# A helical minibinder on an AlpA family regulator

The binder covers a surface of the Burkholderia AlpA family phage regulatory protein where strands and loops expose valine, isoleucine and methionine side chains. Arginines border this nonpolar patch, as does a helix bearing acidic and polar residues. All structures and binding effects described here are computed predictions, not experimental measurements.

Target sequence: MPATDVAMVVRPAKAAELLGIGVSTLWRYAKTVEDFPKPVRINSRVSVFVREELDNWVTNRIASARKAS

Starting binder, 90 residues: HHPSPAEIAANEALEDRIIDELIERLGAIMAEPRPTVEEAERAIDEILQRRGPPPGIHRNLRRAFLPVWKRALRIKRKRQAKAKGKKKNQ

Folding the sequences together gives this model.
């Protein structure tokens, strides 16, 4: 199994890819969706997202969407 | 007069290479059976010392990556505890 896919943090482009959305949409979510994982600023040019926070957020959204009365 | 565009680009490329190396190495440490904060600190310091970026970049990258790694470890440990159920520490 390739070891290159075990990153604990991901750059915004990879984060967007993991969520199946565009990068501009990723940043809109980060700014406007209260429960969206907060990016960590590395420097003035680069931020990263914690991969497991993105995974948890997606899982919680799927669980909420599958709610049946 | 300020640093040339070439100098700015070179410093940004160096910093980007260091960021990528940190991401890869810290991810590998997180994948170990018993990752520790001490291992992450030593890896961050080793990479920064070997790559030798300017002191400001060195400090900023260390300040950014250690807390991020700790945050990821806490989430991993929470998920591991949840997967085992609630039988421990009654």
């Amino acid at each position: 199994m390739p070891a290159t896919d075990v990153a604990m943090v991901v750059r915004p482009a990879k984060a967007a890819e993991l969520l199946g959305i565009g990068v501009s949409t990723l940043w809109r979510y980060a700014k406007t969706v209260e429960d969206f994982p907060k990016p960590v600023r590395i420097n003035s040019r680069v931020s990263v997202f914690v991969r497991e926070e993105l995974d948890n957020w997606v899982t919680n959204r799927i669980a909420s969407a599958r709610k049946a009365s | 007069h300020h640093p040339s565009p070439a100098e700015i680009a070179a410093n940004e490329a160096l910093e980007d290479r260091i960021i990528d190396e940190l991401i890869e190495r810290l991810g590998a440490i997180m994948a170990e059976p018993r990752p520790t904060v001490e291992e992450a600190e030593r890896a961050i310091d080793e990479i920064l010392q070997r790559r030798g970026p300017p002191p400001g970049i060195h400090r900023n990258l260390r300040r950014a990556f250690l807390p991020v790694w700790k945050r990821a470890l806490r989430i991993k440990r929470k998920r591991q505890a949840k997967a085992k159920g609630k039988k421990k520490n009654q």

Binder helix 1 runs past target R45, R11, V9 and M8, while helix 3 crosses target I42 and V40 to reach the target helix at E52 and E53. Each mutant is compared with its parent, the best design up to that point. Residues belong to the binder unless identified as the target's.

## D20->Q and L61->Q

With D20->Q in helix 1 and L61->Q in helix 3, the mutant is predicted to bind worse. D20 forms a salt bridge with target R11, whereas neutral glutamine finds no lasting partner. Position 61 only grazes the target in either form, so the lost charge pair is the likelier cause. The parent stays.

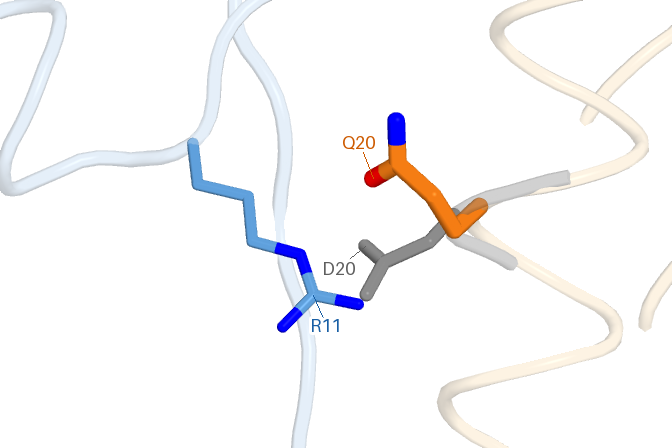
D20->Q beside target R11, with the old side chain gray, the new one orange and the target residue blue. In every panel, a dashed line is a polar contact in that particular model; the description keeps to bonds found in a majority of the models.

## A64->W and R71->I

The predicted effect of A64->W and R71->I, both in helix 3, is negative. In the parent, A64 rests against target I42, and R71 bonds to target E53 and the backbone of target K38. Tryptophan may crowd the first site, and isoleucine cannot supply those bonds, but the mutant cannot be placed reliably enough to tell. Neither is kept.

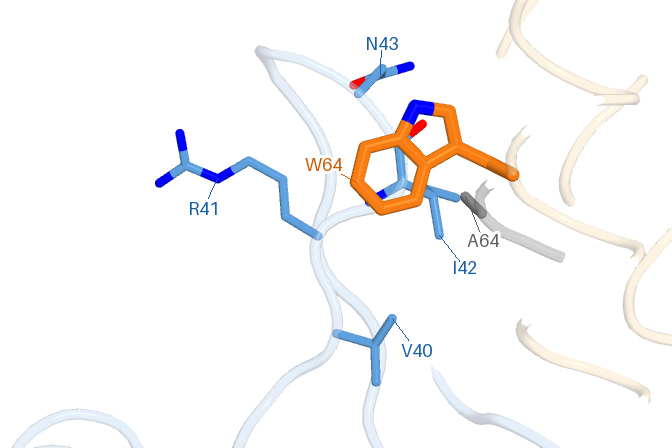
A64->W with target V40, R41, I42 and N43.

## G27->T and R71->K

Combining G27->T in helix 1 with R71->K gives a mutant predicted to bind better. Where glycine hardly reaches target M8, threonine hydrogen-bonds to its backbone and lies against target A7. Lysine retains the salt bridge to target E53 but loses the backbone bond to target K38. The new contacts at position 27 plausibly outweigh that loss, and both replacements enter the parent.

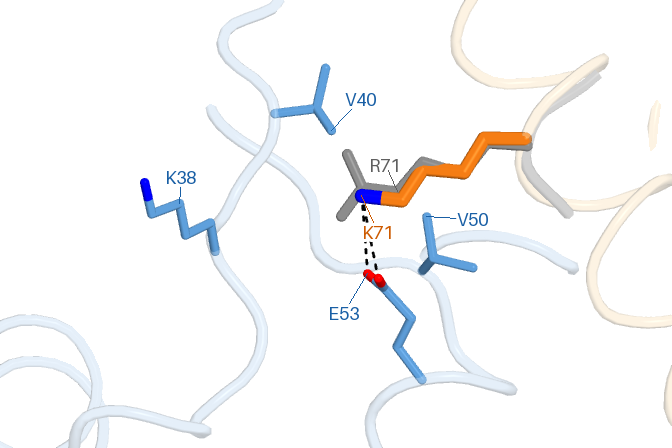
R71->K among target K38, V40, V50 and E53.

## I19->Y and I75->L

I19->Y in helix 1 and I75->L in helix 3 have a strongly negative predicted effect. Tyrosine still meets target I42 and V46 and adds a hydrogen bond to target N43, while leucine stays against target E52 and E53. These contacts do not explain the decline. The parent keeps both isoleucines.

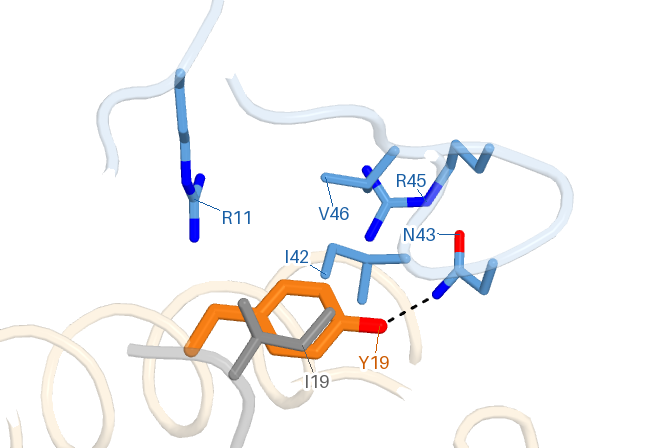
I19->Y with target R11, I42, N43, R45 and V46.

## A64->R and V68->L

The predicted effect is positive for A64->R and V68->L in helix 3. Valine touches target V40, and the longer leucine reaches target V9 too, probably covering more nonpolar surface. Arginine trades alanine's contact with target I42 for a seemingly unfavorable place near the like charge of target R41. Elsewhere, M30 meets target M8 and N60 bonds to the backbone of target I42. This mutant becomes the parent, with neither replacement tested alone.

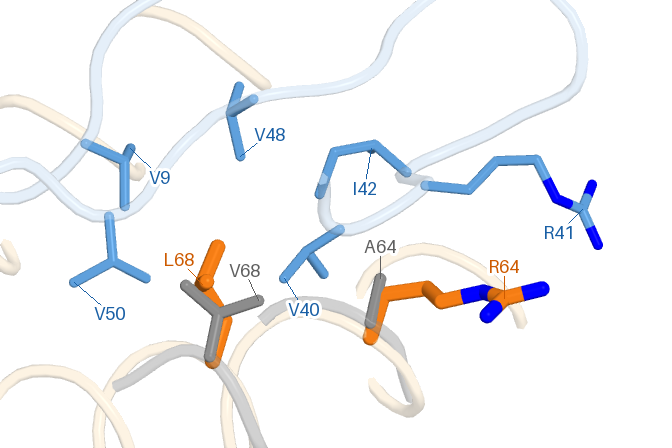
V68->L and A64->R with target V9, V40, R41, I42, V48 and V50.

## E12->K and L26->A

The helix 1 mutant carrying E12->K and L26->A is predicted to bind far worse. Lysine ends the salt bridge with target R45 and puts a positive charge beside it. Alanine still touches target M8 but offers less surface than leucine, and neighboring T27 loses its bond to the target backbone. Either replacement could be costly, and both are dropped.

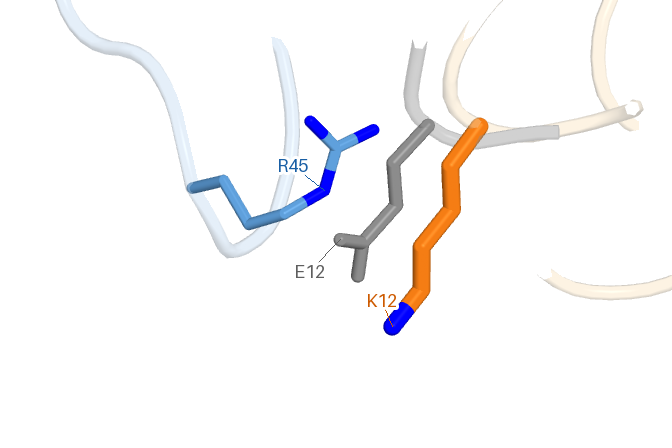
E12->K beside target R45.

## N60->F and W69->I

For N60->F and W69->I in helix 3, the predicted effect is strongly negative. Phenylalanine lies against target I42 and N43, but its ring cannot reproduce asparagine's hydrogen bond to the strand backbone. Isoleucine maintains contact with target M8 without tryptophan's broad aromatic face. Both losses may matter, and the parent is unchanged.

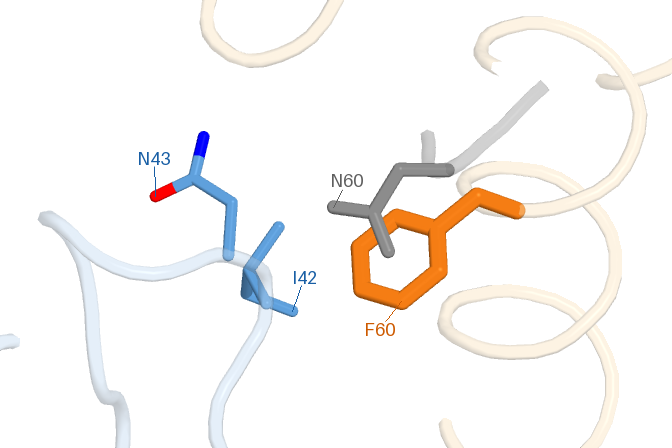
N60->F with target I42 and N43.

## I23->W and T27->F

Introducing I23->W and T27->F into helix 1 yields a mutant predicted to bind much worse. The parent sets I23 against target V9 and T27 against target A7 and M8. Two large rings a helical turn apart may not fit there, although no dependable model of the mutant complex is available to show it. The pair is discarded.

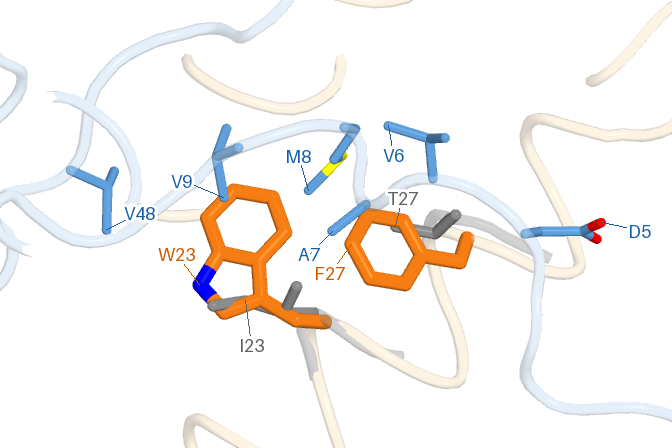
T27->F and I23->W laid onto the parent's pose, with target D5, V6, A7, M8, V9 and V48.

## D16->E and K71->R

Together, D16->E in helix 1 and the reversal K71->R have a positive predicted effect. The longer acid shifts its salt bridge from target R45 to target R11. Arginine, with its branched set of hydrogen-bond donors, regains the backbone of target K38 while still pairing with target E53, which may secure helix 3 more firmly. Both replacements are carried forward.

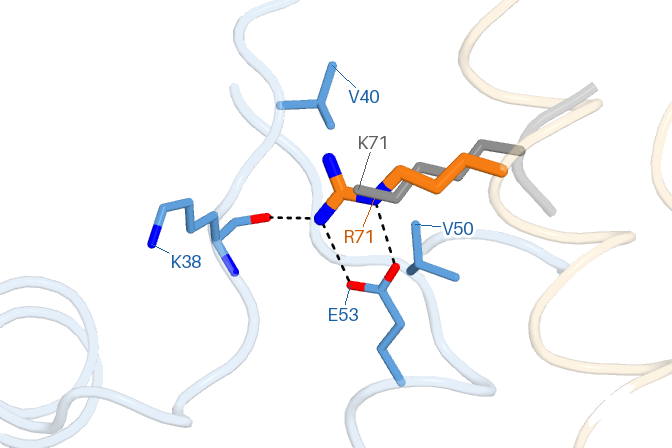
K71->R among target K38, V40, V50 and E53.

## D20->N and L68->I

The mutant with D20->N and L68->I is predicted to bind worse. Asparagine reduces the salt bridge with target R11 to a hydrogen bond. Leucine spans target V9, V40 and V48, whereas isoleucine, branching nearer the backbone, reaches only target V40. These changes echo the earlier glutamine at 20 and valine at 68, suggesting that charge and reach both count. The parent stands.

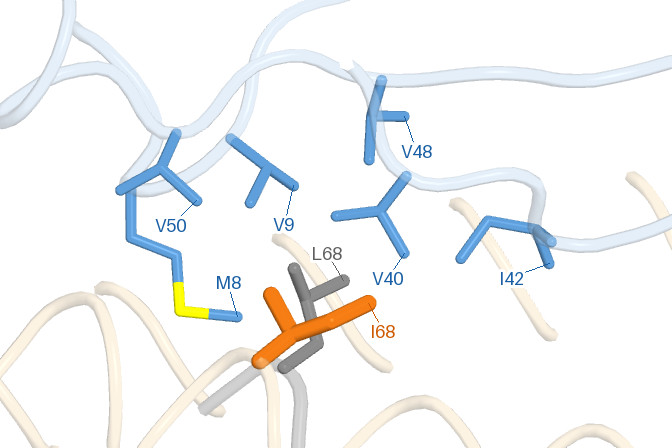
L68->I with target M8, V9, V40, I42, V48 and V50.

## E16->D and W69->F

Predicted binding is essentially unchanged by E16->D and W69->F. The shorter acid moves back from target R11 to target R45, and phenylalanine takes over tryptophan's contact with target M8. Unless the effects cancel, either acid serves, which points to R71 as the main source of the gain when E16 was introduced. The parent retains E16 and W69.

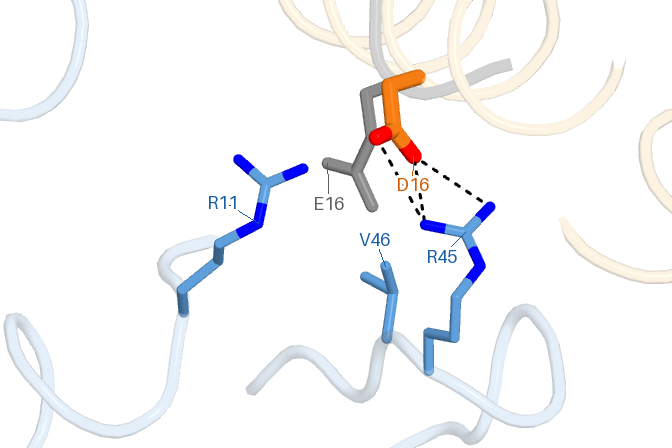
E16->D with target R11, R45 and V46.

## E12->Q and I23->W

A large negative effect is predicted for E12->Q with I23->W. Glutamine remains against target R45 but forms no salt bridge. Tryptophan extends isoleucine's contact with target V9 to target R11 and V48, yet several helix 3 contacts disappear. Lost charge, excess bulk or both could be responsible, and neither replacement is adopted.

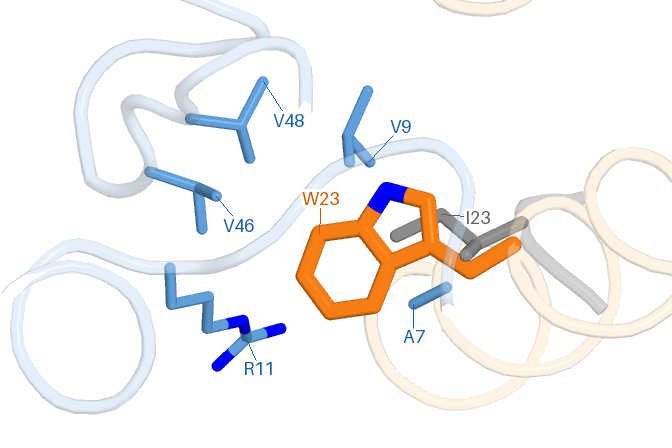
I23->W with target A7, V9, R11, V46 and V48.

## T27->M and I75->F

With T27->M and I75->F, the mutant is predicted to bind far worse. Methionine touches target V6 and A7 but lacks threonine's bond to the backbone of target M8. Phenylalanine meets target E52, E53 and N56 as isoleucine does, while nearby R79 loses target D55 and T59, perhaps displaced by the ring. The parent is retained.

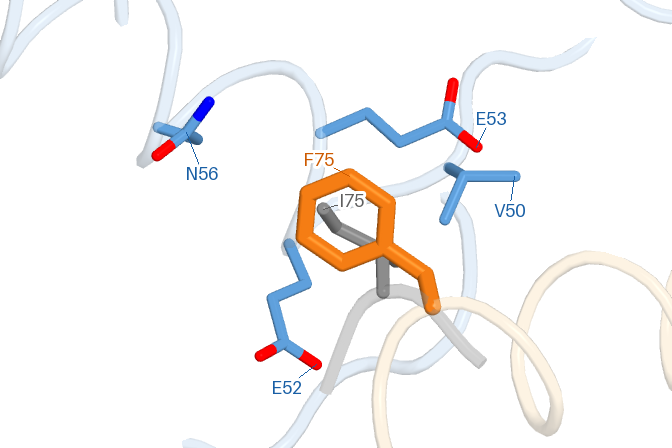
I75->F with target V50, E52, E53 and N56.

## E24->L and T27->V

The predicted effect of E24->L and T27->V in helix 1 is strongly negative. Position 24 makes no persistent target contact in either form. Valine resembles threonine in shape and sits against target A7 and M8, but has no hydroxyl for the backbone bond. That loss is a likely cause, although R71 also lets go of target K38 and a contribution from L24 cannot be excluded. Both replacements are set aside.

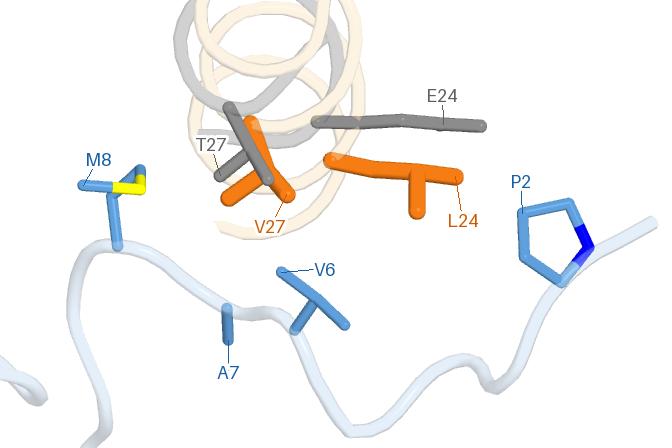
T27->V and E24->L with target P2, V6, A7 and M8.

## T27->W and R79->S

Pairing T27->W with R79->S in helix 3 produces a mutant predicted to bind much worse. Tryptophan covers target A7 and M8 without threonine's hydrogen bond. Arginine stretches along target E52, D55, N56 and T59, forming a salt bridge to the first, whereas short serine only hydrogen-bonds to target E52. Both helices appear to lose an anchor, and the parent stays.

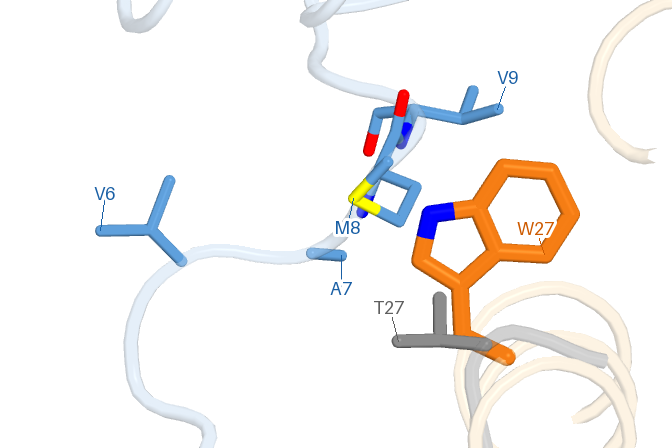
T27->W with target V6, A7, M8 and V9.

## E15->Y and R71->Y

E15->Y in helix 1 and R71->Y in helix 3 have a negative predicted effect. Y15 still touches target N43 but loses the hydrogen bond to it and the salt bridge to target R45. Y71 hydrogen-bonds to target E53 in place of a salt bridge and gives up the backbone of target K38. Neutral rings seem poor substitutes for these charges, and neither is kept.

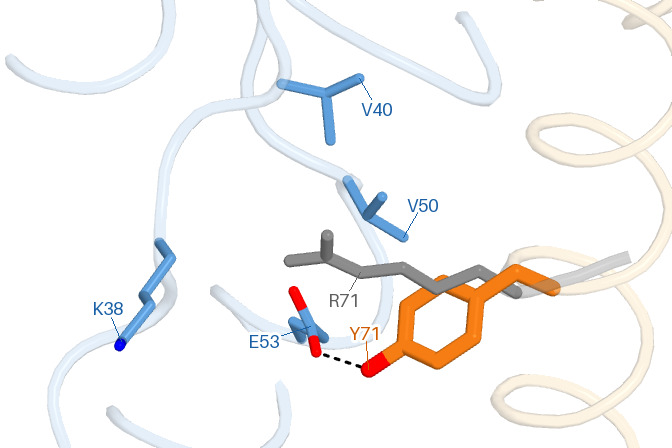
R71->Y among target K38, V40, V50 and E53.

## I19->L and A72->V

The mutant bearing I19->L in helix 1 and A72->V in helix 3 is predicted to bind worse. Position 19 shifts from target I42 to target V46. Valine presses against target M8 and V50, which alanine only skims, while M30 and F65 lose touch with target M8. The added bulk may displace existing contacts. The parent remains as it is.

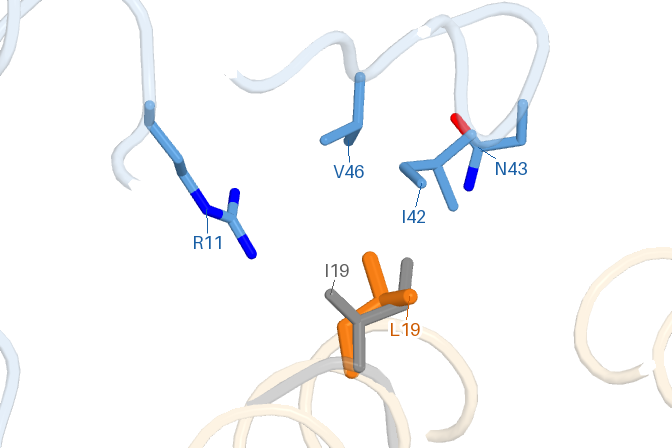
I19->L with target R11, I42, N43 and V46.

## E24->G and W69->Y

The predicted effect of E24->G with W69->Y is about neutral. Neither glutamate nor glycine at 24 engages the target steadily, and tyrosine lies against target M8 as tryptophan does. This agrees with the phenylalanine mutant in suggesting that position 69 accepts different aromatic rings. Neither replacement is carried forward.

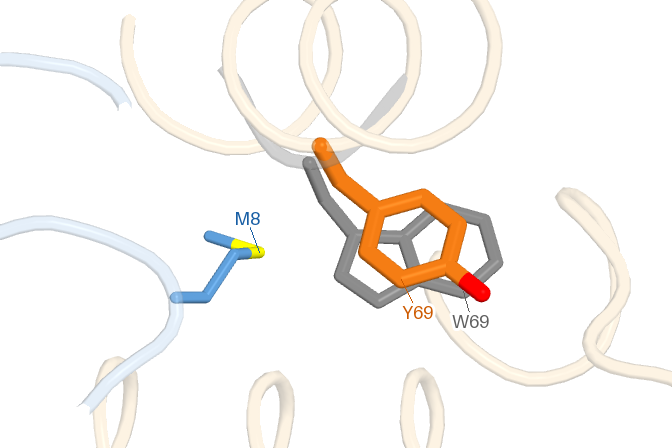
W69->Y beside target M8.

## The design with D16->E, G27->T, A64->R and V68->L

The best design of the series is predicted to bind far better than the start, and its interface is modelled with confidence. It carries D16->E, G27->T, A64->R and V68->L, with position 71 restored to arginine.

Final sequence: HHPSPAEIAANEALEERIIDELIERLTAIMAEPRPTVEEAERAIDEILQRRGPPPGIHRNLRRRFLPLWKRALRIKRKRQAKAKGKKKNQ

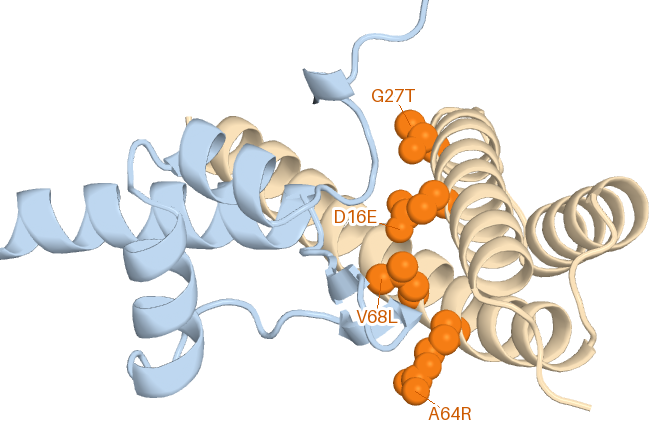
The final complex, with the target pale blue, the binder pale orange and side chains that differ from the start as orange spheres.

## What the target wants from a binder

Because the replacements come in pairs, preferences at single positions are inferences. Along helix 1, the predictions favor acids at 12, 15, 16 and 20 facing target R45 and R11, with either aspartate or glutamate at 16. They also favor side chains that hydrogen-bond to the target backbone: T27 to target M8, N60 to target I42 and R71 to target K38.

Over the nonpolar patch, they favor isoleucine at 19 and 23, leucine at 26 and 68, an aromatic ring at 69 and a small residue at 72. M30, R64 and F65 complete the cover of target M8 and I42 in the final model. Against the target's acidic helix, the preferred arrangement is I75 flanked by arginines at 71 and 79.

The predictions disfavor neutralizing or reversing the paired charges, removing the hydroxyl at 27, and placing large rings at 19, 23, 27, 60 or 75. On this surface, touching more target residues does not by itself improve predicted binding; the favored designs combine moderate nonpolar bulk with intact salt bridges and backbone hydrogen bonds.